Target, a bacterial methylenetetrahydrofolate reductase: MGIKELFKERKRGVAFEFFPPKSPKGKESFMQVVNDLKQYDPLYVSVTYGAGGSTREGTVNTLKWIKQDTNLTVMSHLTGIGATPTSMDMLLRDYMAHGIDNILALRGDPPRNMPGFDLTRGDFKYAKDLVKFVKKFAYFTIAVAVYPEGHQESPSIEKDMEYTKQKIDEGADFAITQMFFDNRYYYDFMERAGKIGISIPIFPGIMPITDCRKIEDFADFCSATIPKEIREKMAPLLDKPGEMAKLGIEYALKQCEDLVRNGVRYFHFYTMNKAAAAREILHGLAGLQ

Starting design, an 81-residue minibinder: GMTKEELIAAIRKLFEENLGDNEDAGKYMEELVEALENGDESFFGASKDFAEMLKGQPDLSADAFREILDLLKQSMDVIRQ

Predicted complex (target, then binder):
């Protein structure tokens, strides 16, 4: 059943994102995490998808494992880079044969300020091209990524909103935000989206800060802002990983509680292939039913 | 700056010193290096996948993680030329 059909039946829900394991040892541990989180009846689980060929194969196999072993609704992340129409058609037909009917179409529009680099050589220059291609199959639910703080490669947040509107108009059924650590970016994004006529569901993407040193560097790498006040609270905990993880979970729970108070009923969790943080947040949100 | 070959060598060295026994992480690293060797746009997606995988590795120190991210940023600059 496609994710868009679940919106008709479920007025709220959660989803979990994973990256694929690539070894037999990793598979066992991965499936234990998936089965642990299955108990929360997620709307879907998704598996990340890199541009490399073996990364795509790992994603496909992981989606098949989850679908076969758990009957969970699955979504594949897809990028257009490195793909041809023939290779993408073959992949999408294999998805159809295995009942994988949900796609997250990835690739932000290239910013004009990167002359000499051409991410767009080939048939899938932009995420909107991939949305358009997948839409032709009349089978898939199509999600796109959106960026509450604006995509780093876009020349401005206003231009990023234009690109976002363009890819949604090609046939996106819902969107998932990149991680954000200040809900005000999400509320500002939703206001801007409404003003330009975006009406599809937009799932806030939540990443708990369980290791400040790594998540801060990763957030900077992804151009996501971590508020000063949470950084200052975590600074004295750098050698106390259990206390840091607890604080990060509490912060993410407060983010989710605030979002719920502001009408948000659907959440996408970046799990990093670990169950503990998502489990604790969901236990803290008990009663949102 | 560093040449492509110097960047590949630095990435492999930091990986072996910090995650050399991790077979699953090693497969991510080899895909990243292959993308860098080819010098094409697949490197940007491979870099994000690699960084996300590394974020979840408890055996990787924050200092090593930062050093690897700095190398990924430098590698993207080399490919952009």
């Amino acid at each position: 059943m496609g994710i868009k059909e679940l919106f008709k039946e479920r007025k709220r829900g959660v989803a979990f994102e994973f990256f694929p394991p690539k070894s037999p040892k990793g598979k066992e541990s991965f499936m234990q995490v998936v089965n642990d989180l299955k108990q929360y009846d997620p709307l879907y689980v998704s598996v990340t998808y890199g541009a490399g060929g073996s990364t795509r194969e790992g994603t496909v196999n992981t989606l098949k494992w989850i679908k076969q072993d758990t009957n969970l609704t699955v979504m594949s992340h897809l990028t257009g880079i490195g793909a041809t129409p023939t290779s993408m058609d073959m992949l999408l037909r294999d998805y159809m044969a295995h009942g994988i009917d949900n796609i997250l179409a990835l690739r932000g529009d290239p910013p004009r300020n990167m002359p000499g680099f051409d991410l767009t050589r080939g048939d899938f220059k932009y995420a909107k091209d991939l949305v358009k291609f997948v839409k032709k199959f009349a089978y898939f639910t199509i999600a796109v990524a959106v960026y509450p703080e604006g995509h780093q490669e876009s020349p401005s947040i206003e231009k990023d909103m234009e690109y976002t509107k363009q890819k949604i108009d090609e046939g996106a059924d819902f969107a998932i935000t990149q991680m954000f650590f200040d809900n005000r970016y999400y509320y500002d994004f939703m206001e801007r989206a409404g003003k330009i006529g975006i009406s599809i569901p937009i799932f806030p993407g939540i990443m708990p800060i369980t290791d400040c040193r790594k998540i801060e560097d990763f957030a900077d790498f992804c151009s996501a802002t971590i508020p000063k006040e949470i950084r200052e609270k975590m600074a004295p905990l750098l050698d106390k990983p259990g206390e840091m993880a607890k604080l990060g979970i509490e912060y993410a729970l407060k983010q989710c509680e605030d979002l719920v108070r502001n009408g948000v009923r659907y959440f996408h969790f970046y799990t990093m292939n670990k169950a503990a943080a998502a489990r604790e947040i969901l236990h803290g949100l008990a009663g949102l039913q | 700056g560093m040449t492509k070959e110097e960047l590949i060598a630095a990435i492999r060295k930091l990986f072996e010193e910090n995650l050399g026994d991790n077979e699953d992480a090693g497969k991510y690293m080899e895909e990243l290096v292959e993308a860098l060797e080819n010098g094409d746009e697949s490197f940007f997606g491979a870099s994000k996948d690699f960084a996300e995988m590394l974020k979840g590795q408890p055996d990787l120190s924050a200092d090593a993680f930062r050093e690897i991210l700095d190398l990924l940023k430098q590698s993207m600059d080399v490919i952009r030329q």

The site had two main parts. Binder helix 2 lay against the target loop from F19 to S23, while helices 3 and 4 met the target helix bearing K214, D217, F218 and F221. All structures and outcomes here were computed, not measured in an assay. Swaps always refer to binder positions, and the starting design was the first running best.

The first design was E52->M + R66->N. In helix 3, E52 had rested on target F218, near the like charge of target E17, and in helix 4, R66 had formed a salt bridge with target D217. The pair underperformed severely in silico and was dropped. No reliable pose emerged. Losing the salt bridge may have contributed, but the two swaps could not be separated.

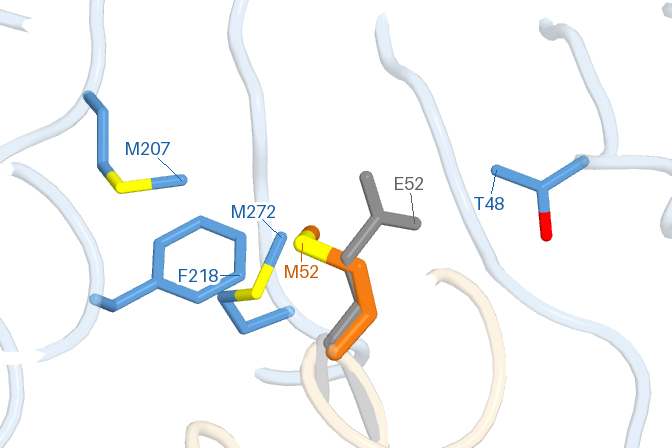
E52->M overlaid on the earlier pose, with the old side chain in gray, the new one in orange, and target T48, M207, F218 and M272 in blue. Throughout, dashed lines are the polar contacts of just the one model drawn; the description keeps to bonds found in a majority of the models.

Next came D24->N + G45->N. D24 in helix 2 had touched target P21 and K22 and hydrogen-bonded to the backbone of K22 and S23, while G45 in helix 3 had grazed target A51. This was predicted to be strongly deleterious, and the binder could not be placed with confidence. Neutral asparagine may have been a poorer partner for the loop backbone, or a side chain may not have fitted at position 45.

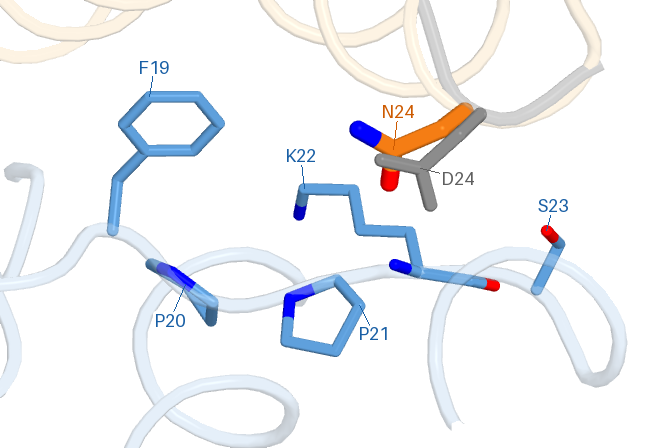
D24->N overlaid on the earlier pose, beside target F19 through S23.

A46->E + D49->S changed two helix 3 residues that had only brushed the target, A46 at A51 and D49 along Y49 to A51. The design underperformed the start by a wide margin and had no dependable pose. Such faint contacts did not explain so large a loss.

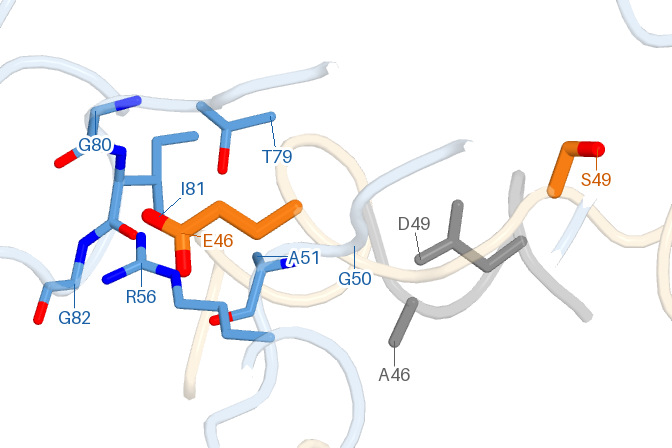
A46->E + D49->S overlaid on the earlier pose, near target G50, A51, R56 and I81.

E41->F + D49->E also lay in helix 3. E41 had leaned on target I81 and F117, and D49 had skimmed target Y49 to A51. The combination was predicted to be highly deleterious. With no trustworthy pose to inspect, it was unclear whether the ring, the longer acid or their pairing was responsible.

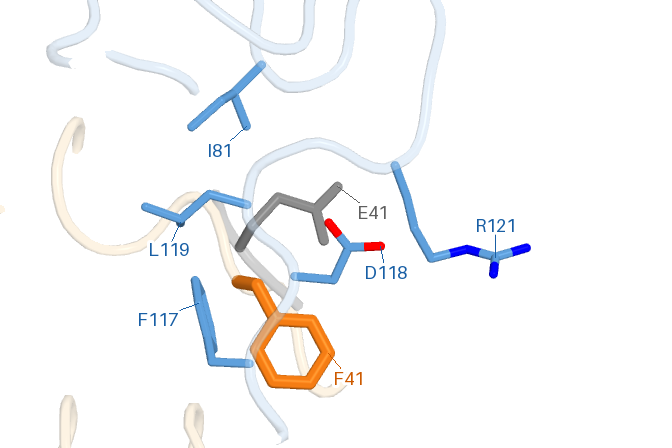
E41->F overlaid on the earlier pose, near target I81, F117 and L119.

E41->L + L54->A replaced the same neighbor of target I81 and F117, along with a helix 3 leucine in marginal contact with target K214. It underperformed heavily in silico, so the start remained the running best. Again the pose was uncertain. Trimming L54 might have loosened the binder's own packing, though the contacts offered no clear cause.

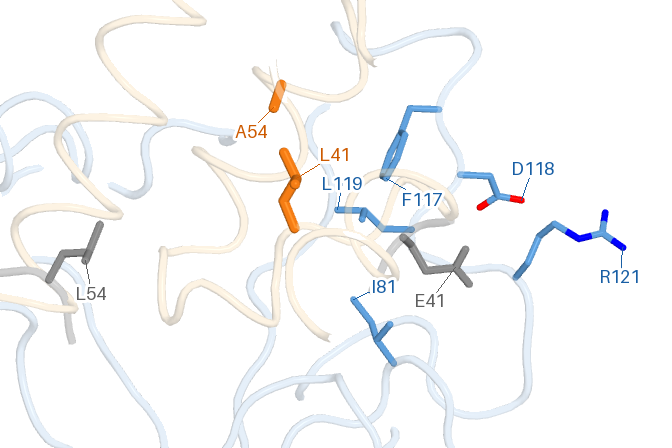
E41->L + L54->A overlaid on the earlier pose, with target I81, F117 and L119.

In A35->L + F65->Y, A35 in helix 2 had made no steady target contact, whereas F65 in helix 4 had sat against target K214, D217 and F218. This design far outperformed the start in silico and became the running best. L35 reached target A51, and Y65 kept the old ring's partners. Elsewhere, binder S47 gained contact with target F221 and binder K55 lost target M272. The larger leucine may have helped seat the helices, but neither swap was tested alone.

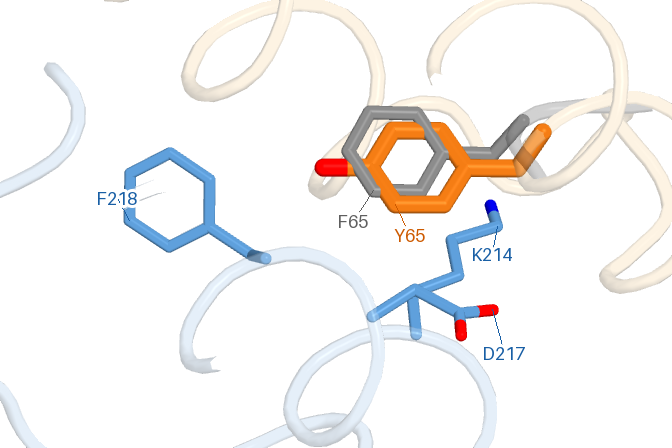
F65->Y beside target K214, D217 and F218.

On that background came E41->F + K55->M. E41 now only grazed target I81, and K55 in helix 3 lay against target K214, I215 and F218. The pair was predicted to be beneficial and was carried into the running best. F41 met target P111, while M55 kept the lysine's partners and added target M207 and M272. Binder E31 lost target T55, and binder S42 lost target A51. Methionine plausibly suited this largely nonpolar patch and removed a positive charge beside K214, though the credit could not be divided. The earlier loss with F41 suggested that its companion swap or background mattered.

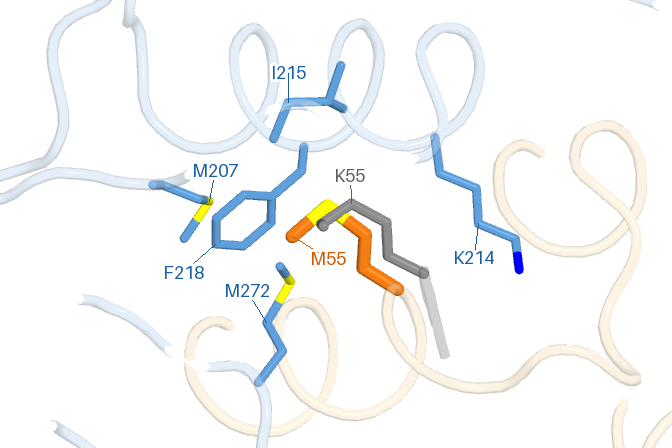
K55->M among target M207, K214, I215, F218 and M272.

E52->L + Y65->F followed. E52 had touched target M207 and F218 while still near E17, and Y65 had contacted target K214, D217 and F218. The result was predicted to be neutral, and the swaps were not kept. L52 retained both nonpolar partners and picked up target M272, which binder M55 lost, while F65 matched the tyrosine's contacts. Relieving the like-charge pairing brought no evident gain, perhaps because packing was merely redistributed. The tyrosine hydroxyl appeared dispensable here.

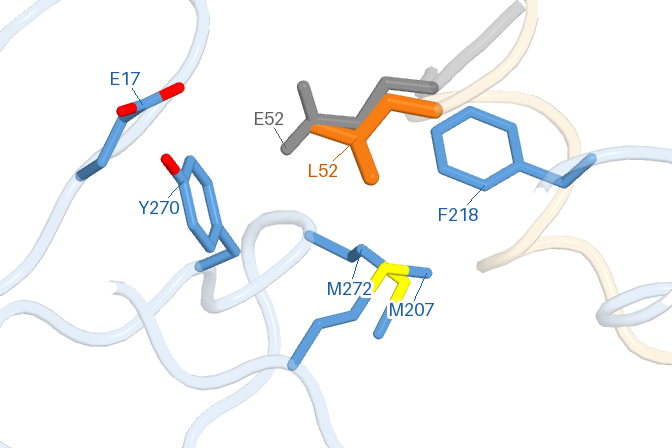
E52->L with target E17, M207, F218, Y270 and M272.

D49->E + R80->T altered an aspartate that had brushed target T48 and G50, and a helix 4 arginine that had lain against target R112 and formed a salt bridge with E153. In silico it was about level with the running best, which stood. E49 touched target F19 and hydrogen-bonded to T48, while T80 met target M114 and F117. These contacts may have offset the lost bridge. Glutamate at 49 was evidently tolerable in this setting.

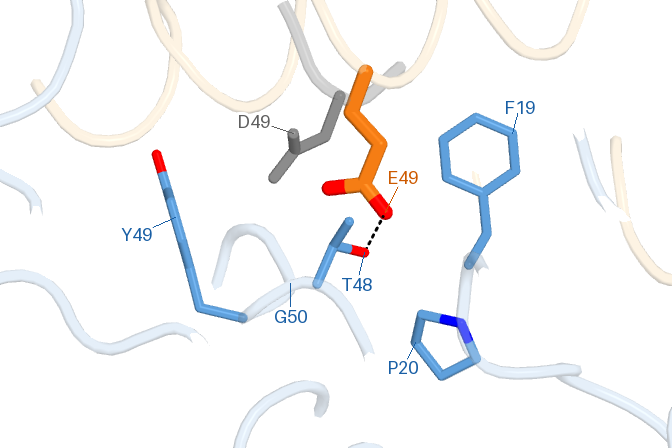
D49->E near target F19, P20, T48, Y49 and G50.

The next design was E31->G + A46->V. E31 in helix 2 had formed a salt bridge with target K22, and both old residues had touched target A51. The pair was predicted to be neutral and was set aside. G31 barely reached target A51 and G52, and V46 stayed on target A51. The K22 salt bridge seemed nonessential, unless valine made up for it.

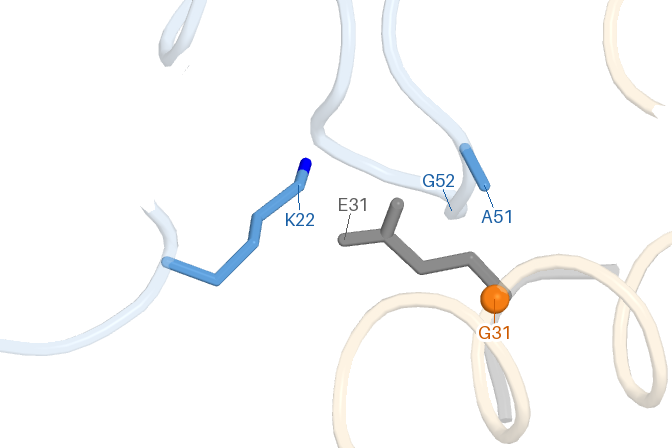
E31->G beside target K22, A51 and G52.

F41->L + A51->R replaced the ring on target P111 and the binder's own A51, a helix 3 residue tucked against target F218 and F221. The design underperformed sharply in silico and was discarded. The pose shifted, leaving L41 on target F117 and R51 on F221 alone. Binder A46, E52 and Y65 lost target A51, M207 and F218, respectively. New contacts, including a salt bridge from binder K48 to target D109, did not compensate. Arginine was probably too bulky and polar for the space by the two rings, although the swap at 41 may have contributed.

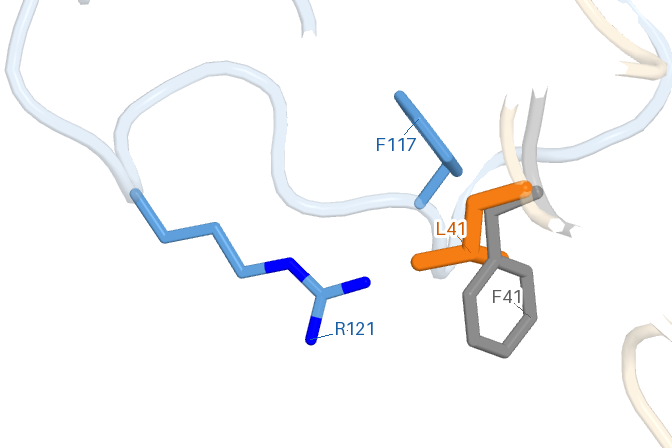
F41->L near target F117 and R121, with the old binder overlaid on the new pose.

Q57->Y + Q81->F put aromatic residues at two loop positions. Q57 had hydrogen-bonded through its backbone to target K214, and the terminal Q81 had grazed target N113. The predicted effect was neutral, leaving the running best in place. Y57 kept the backbone bond, and F81 found no steady partner. A bond made by the main chain presumably depended little on the side chain.

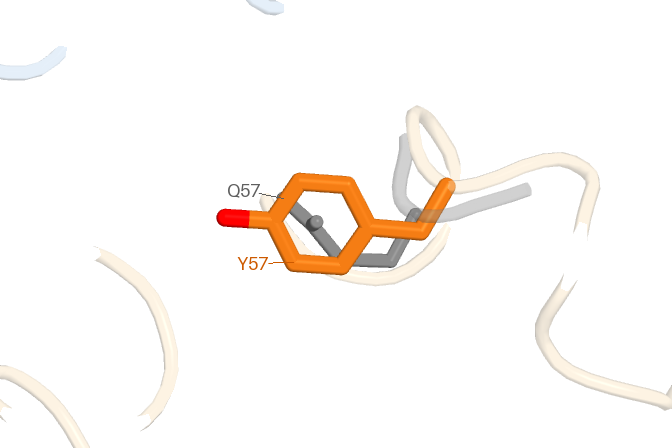
Q57->Y, with no target residue close enough to be drawn.

M53->E + Y65->F changed the helix 3 methionine that had rested on target F19, together with the tyrosine on target K214, D217 and F218. It was predicted to be strongly deleterious, with no reliable pose. Since phenylalanine at 65 had already been tolerated on this background, suspicion fell on M53->E, which would have put a charge against a nonpolar ring.

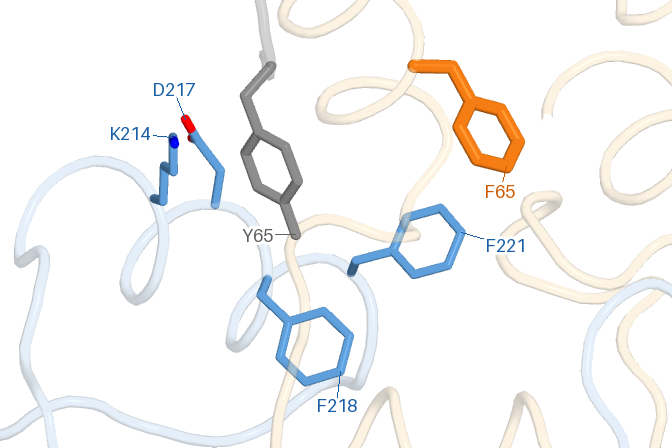
Y65->F overlaid on the earlier pose, with target K214, D217, F218 and F221.

In K48->T + R80->T, K48 of helix 3 had hydrogen-bonded to target Q152 and lain along F221 and C222, while R80 had engaged target R112 and E153. This design roughly matched the running best in silico and was not adopted. T48 kept only glancing contacts, and T80 again met target M114 and F117. Binder E31, F41 and F44 gained packing with target K22, L119 and P111, respectively, which may have balanced the lost polar interactions.

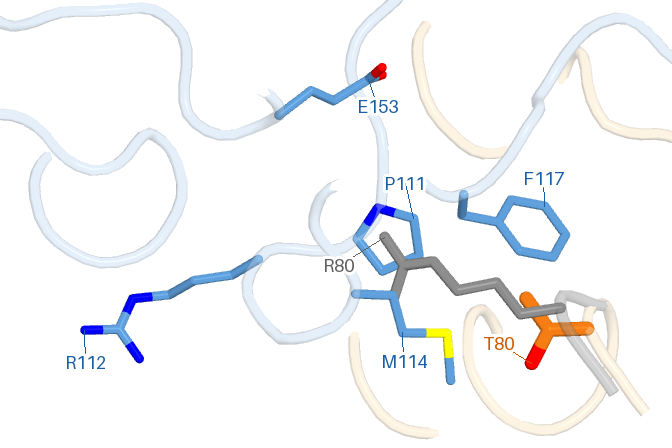
R80->T with target P111, R112, M114, F117 and E153.

L72->V + R80->H lay wholly in helix 4, where L72 had touched target F221 and R80 had contacted target R112 and paired with E153. The swaps were predicted to be neutral and were not carried forward. V72 still reached F221, but H80 had no stable target contact. With nothing replacing the arginine's interactions, this suggested that position 80 contributed little.

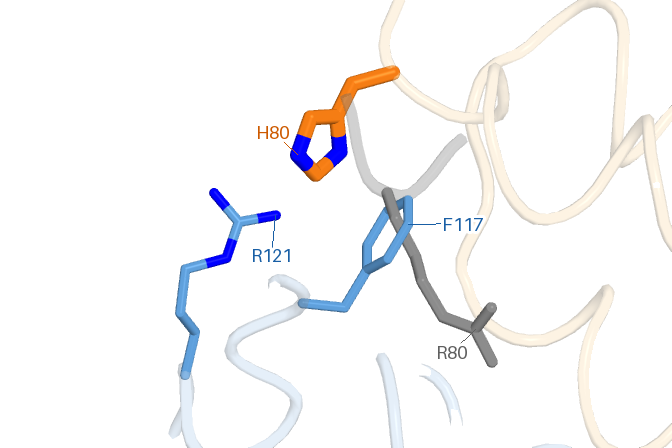
R80->H near target F117 and R121, with the old binder overlaid on the new pose.

Y28->N + Q57->E replaced a helix 2 tyrosine that had spanned target F19, P20, K22 and G50 and hydrogen-bonded to the P20 backbone, plus the loop glutamine whose backbone bonded to target K214. In silico it performed about the same, and the running best was unchanged. N28 touched only K22, and E57 preserved the backbone bond. Binder F44 gained target P111, while binder R80 lost its bridge to E153. The contacts did not explain why losing the ring cost so little.

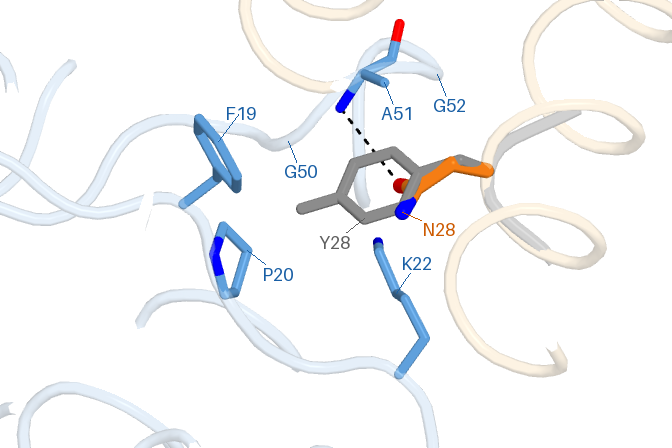
Y28->N beside target F19, P20, K22 and G50 through G52.

L35->E + Y65->D introduced two acids. By this stage L35 only brushed target A51 and G53, whereas Y65 still lay on target K214, D217 and F218. The design underperformed greatly in silico and could not be placed reliably. Aspartate at 65 would have removed the ring common to phenylalanine and tyrosine and set a negative charge beside D217. That was a likely cause, though a charge at 35 may also have hurt.

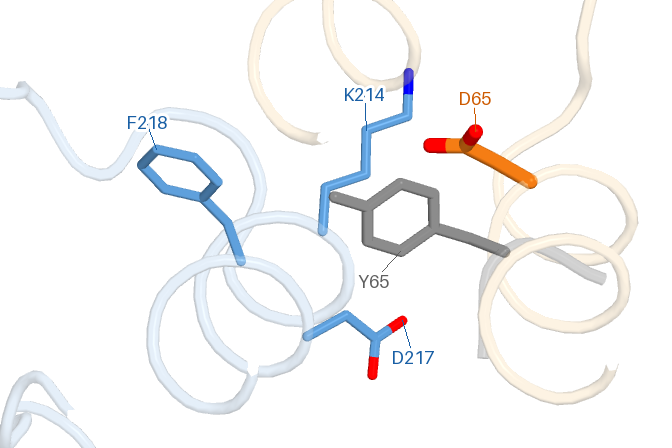
Y65->D overlaid on the earlier pose, beside target K214, D217 and F218.

The best design overall carried A35->L + E41->F + K55->M + F65->Y. It far outperformed the start in silico, and its interface was predicted with confidence.

Final sequence: GMTKEELIAAIRKLFEENLGDNEDAGKYMEELVELLENGDFSFFGASKDFAEMLMGQPDLSADAYREILDLLKQSMDVIRQ

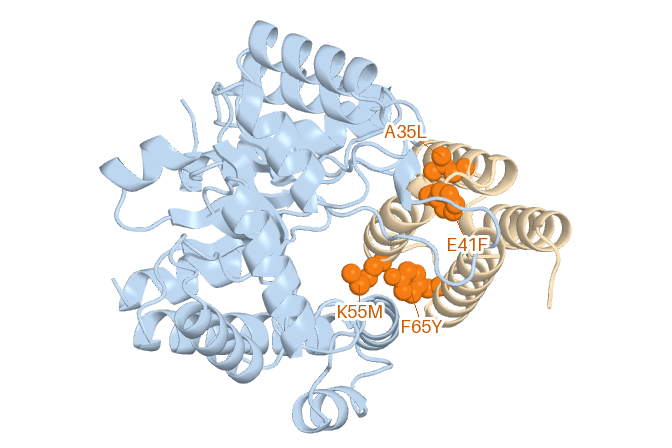
The final complex, with the target in pale blue, the binder in pale orange, and side chains that differ from the start as orange spheres.

The predictions favored a binder that covered target M207, I215, F218, F221 and M272 with largely nonpolar side chains. On the binder, that meant methionine at 55, an aromatic ring at 65 and a small residue at 51, with L69, L72 and M76 around target F221. Leucine at 35 and phenylalanine at 41 belonged to the beneficial pairs. The favored designs also kept binder M53 on target F19, D24 on the backbone of target K22 and S23, and R66 paired with target D217. Because every swap came with a partner, these assignments remained inferences.

Binder positions 28, 31, 48, 57, 80 and 81 accepted substantial changes with little predicted effect, and extra contacts alone did not ensure a gain. The predictions argued against acids at 53 or 65, a bulky charged residue at 51, and giving up the charged side chains at 24 and 66.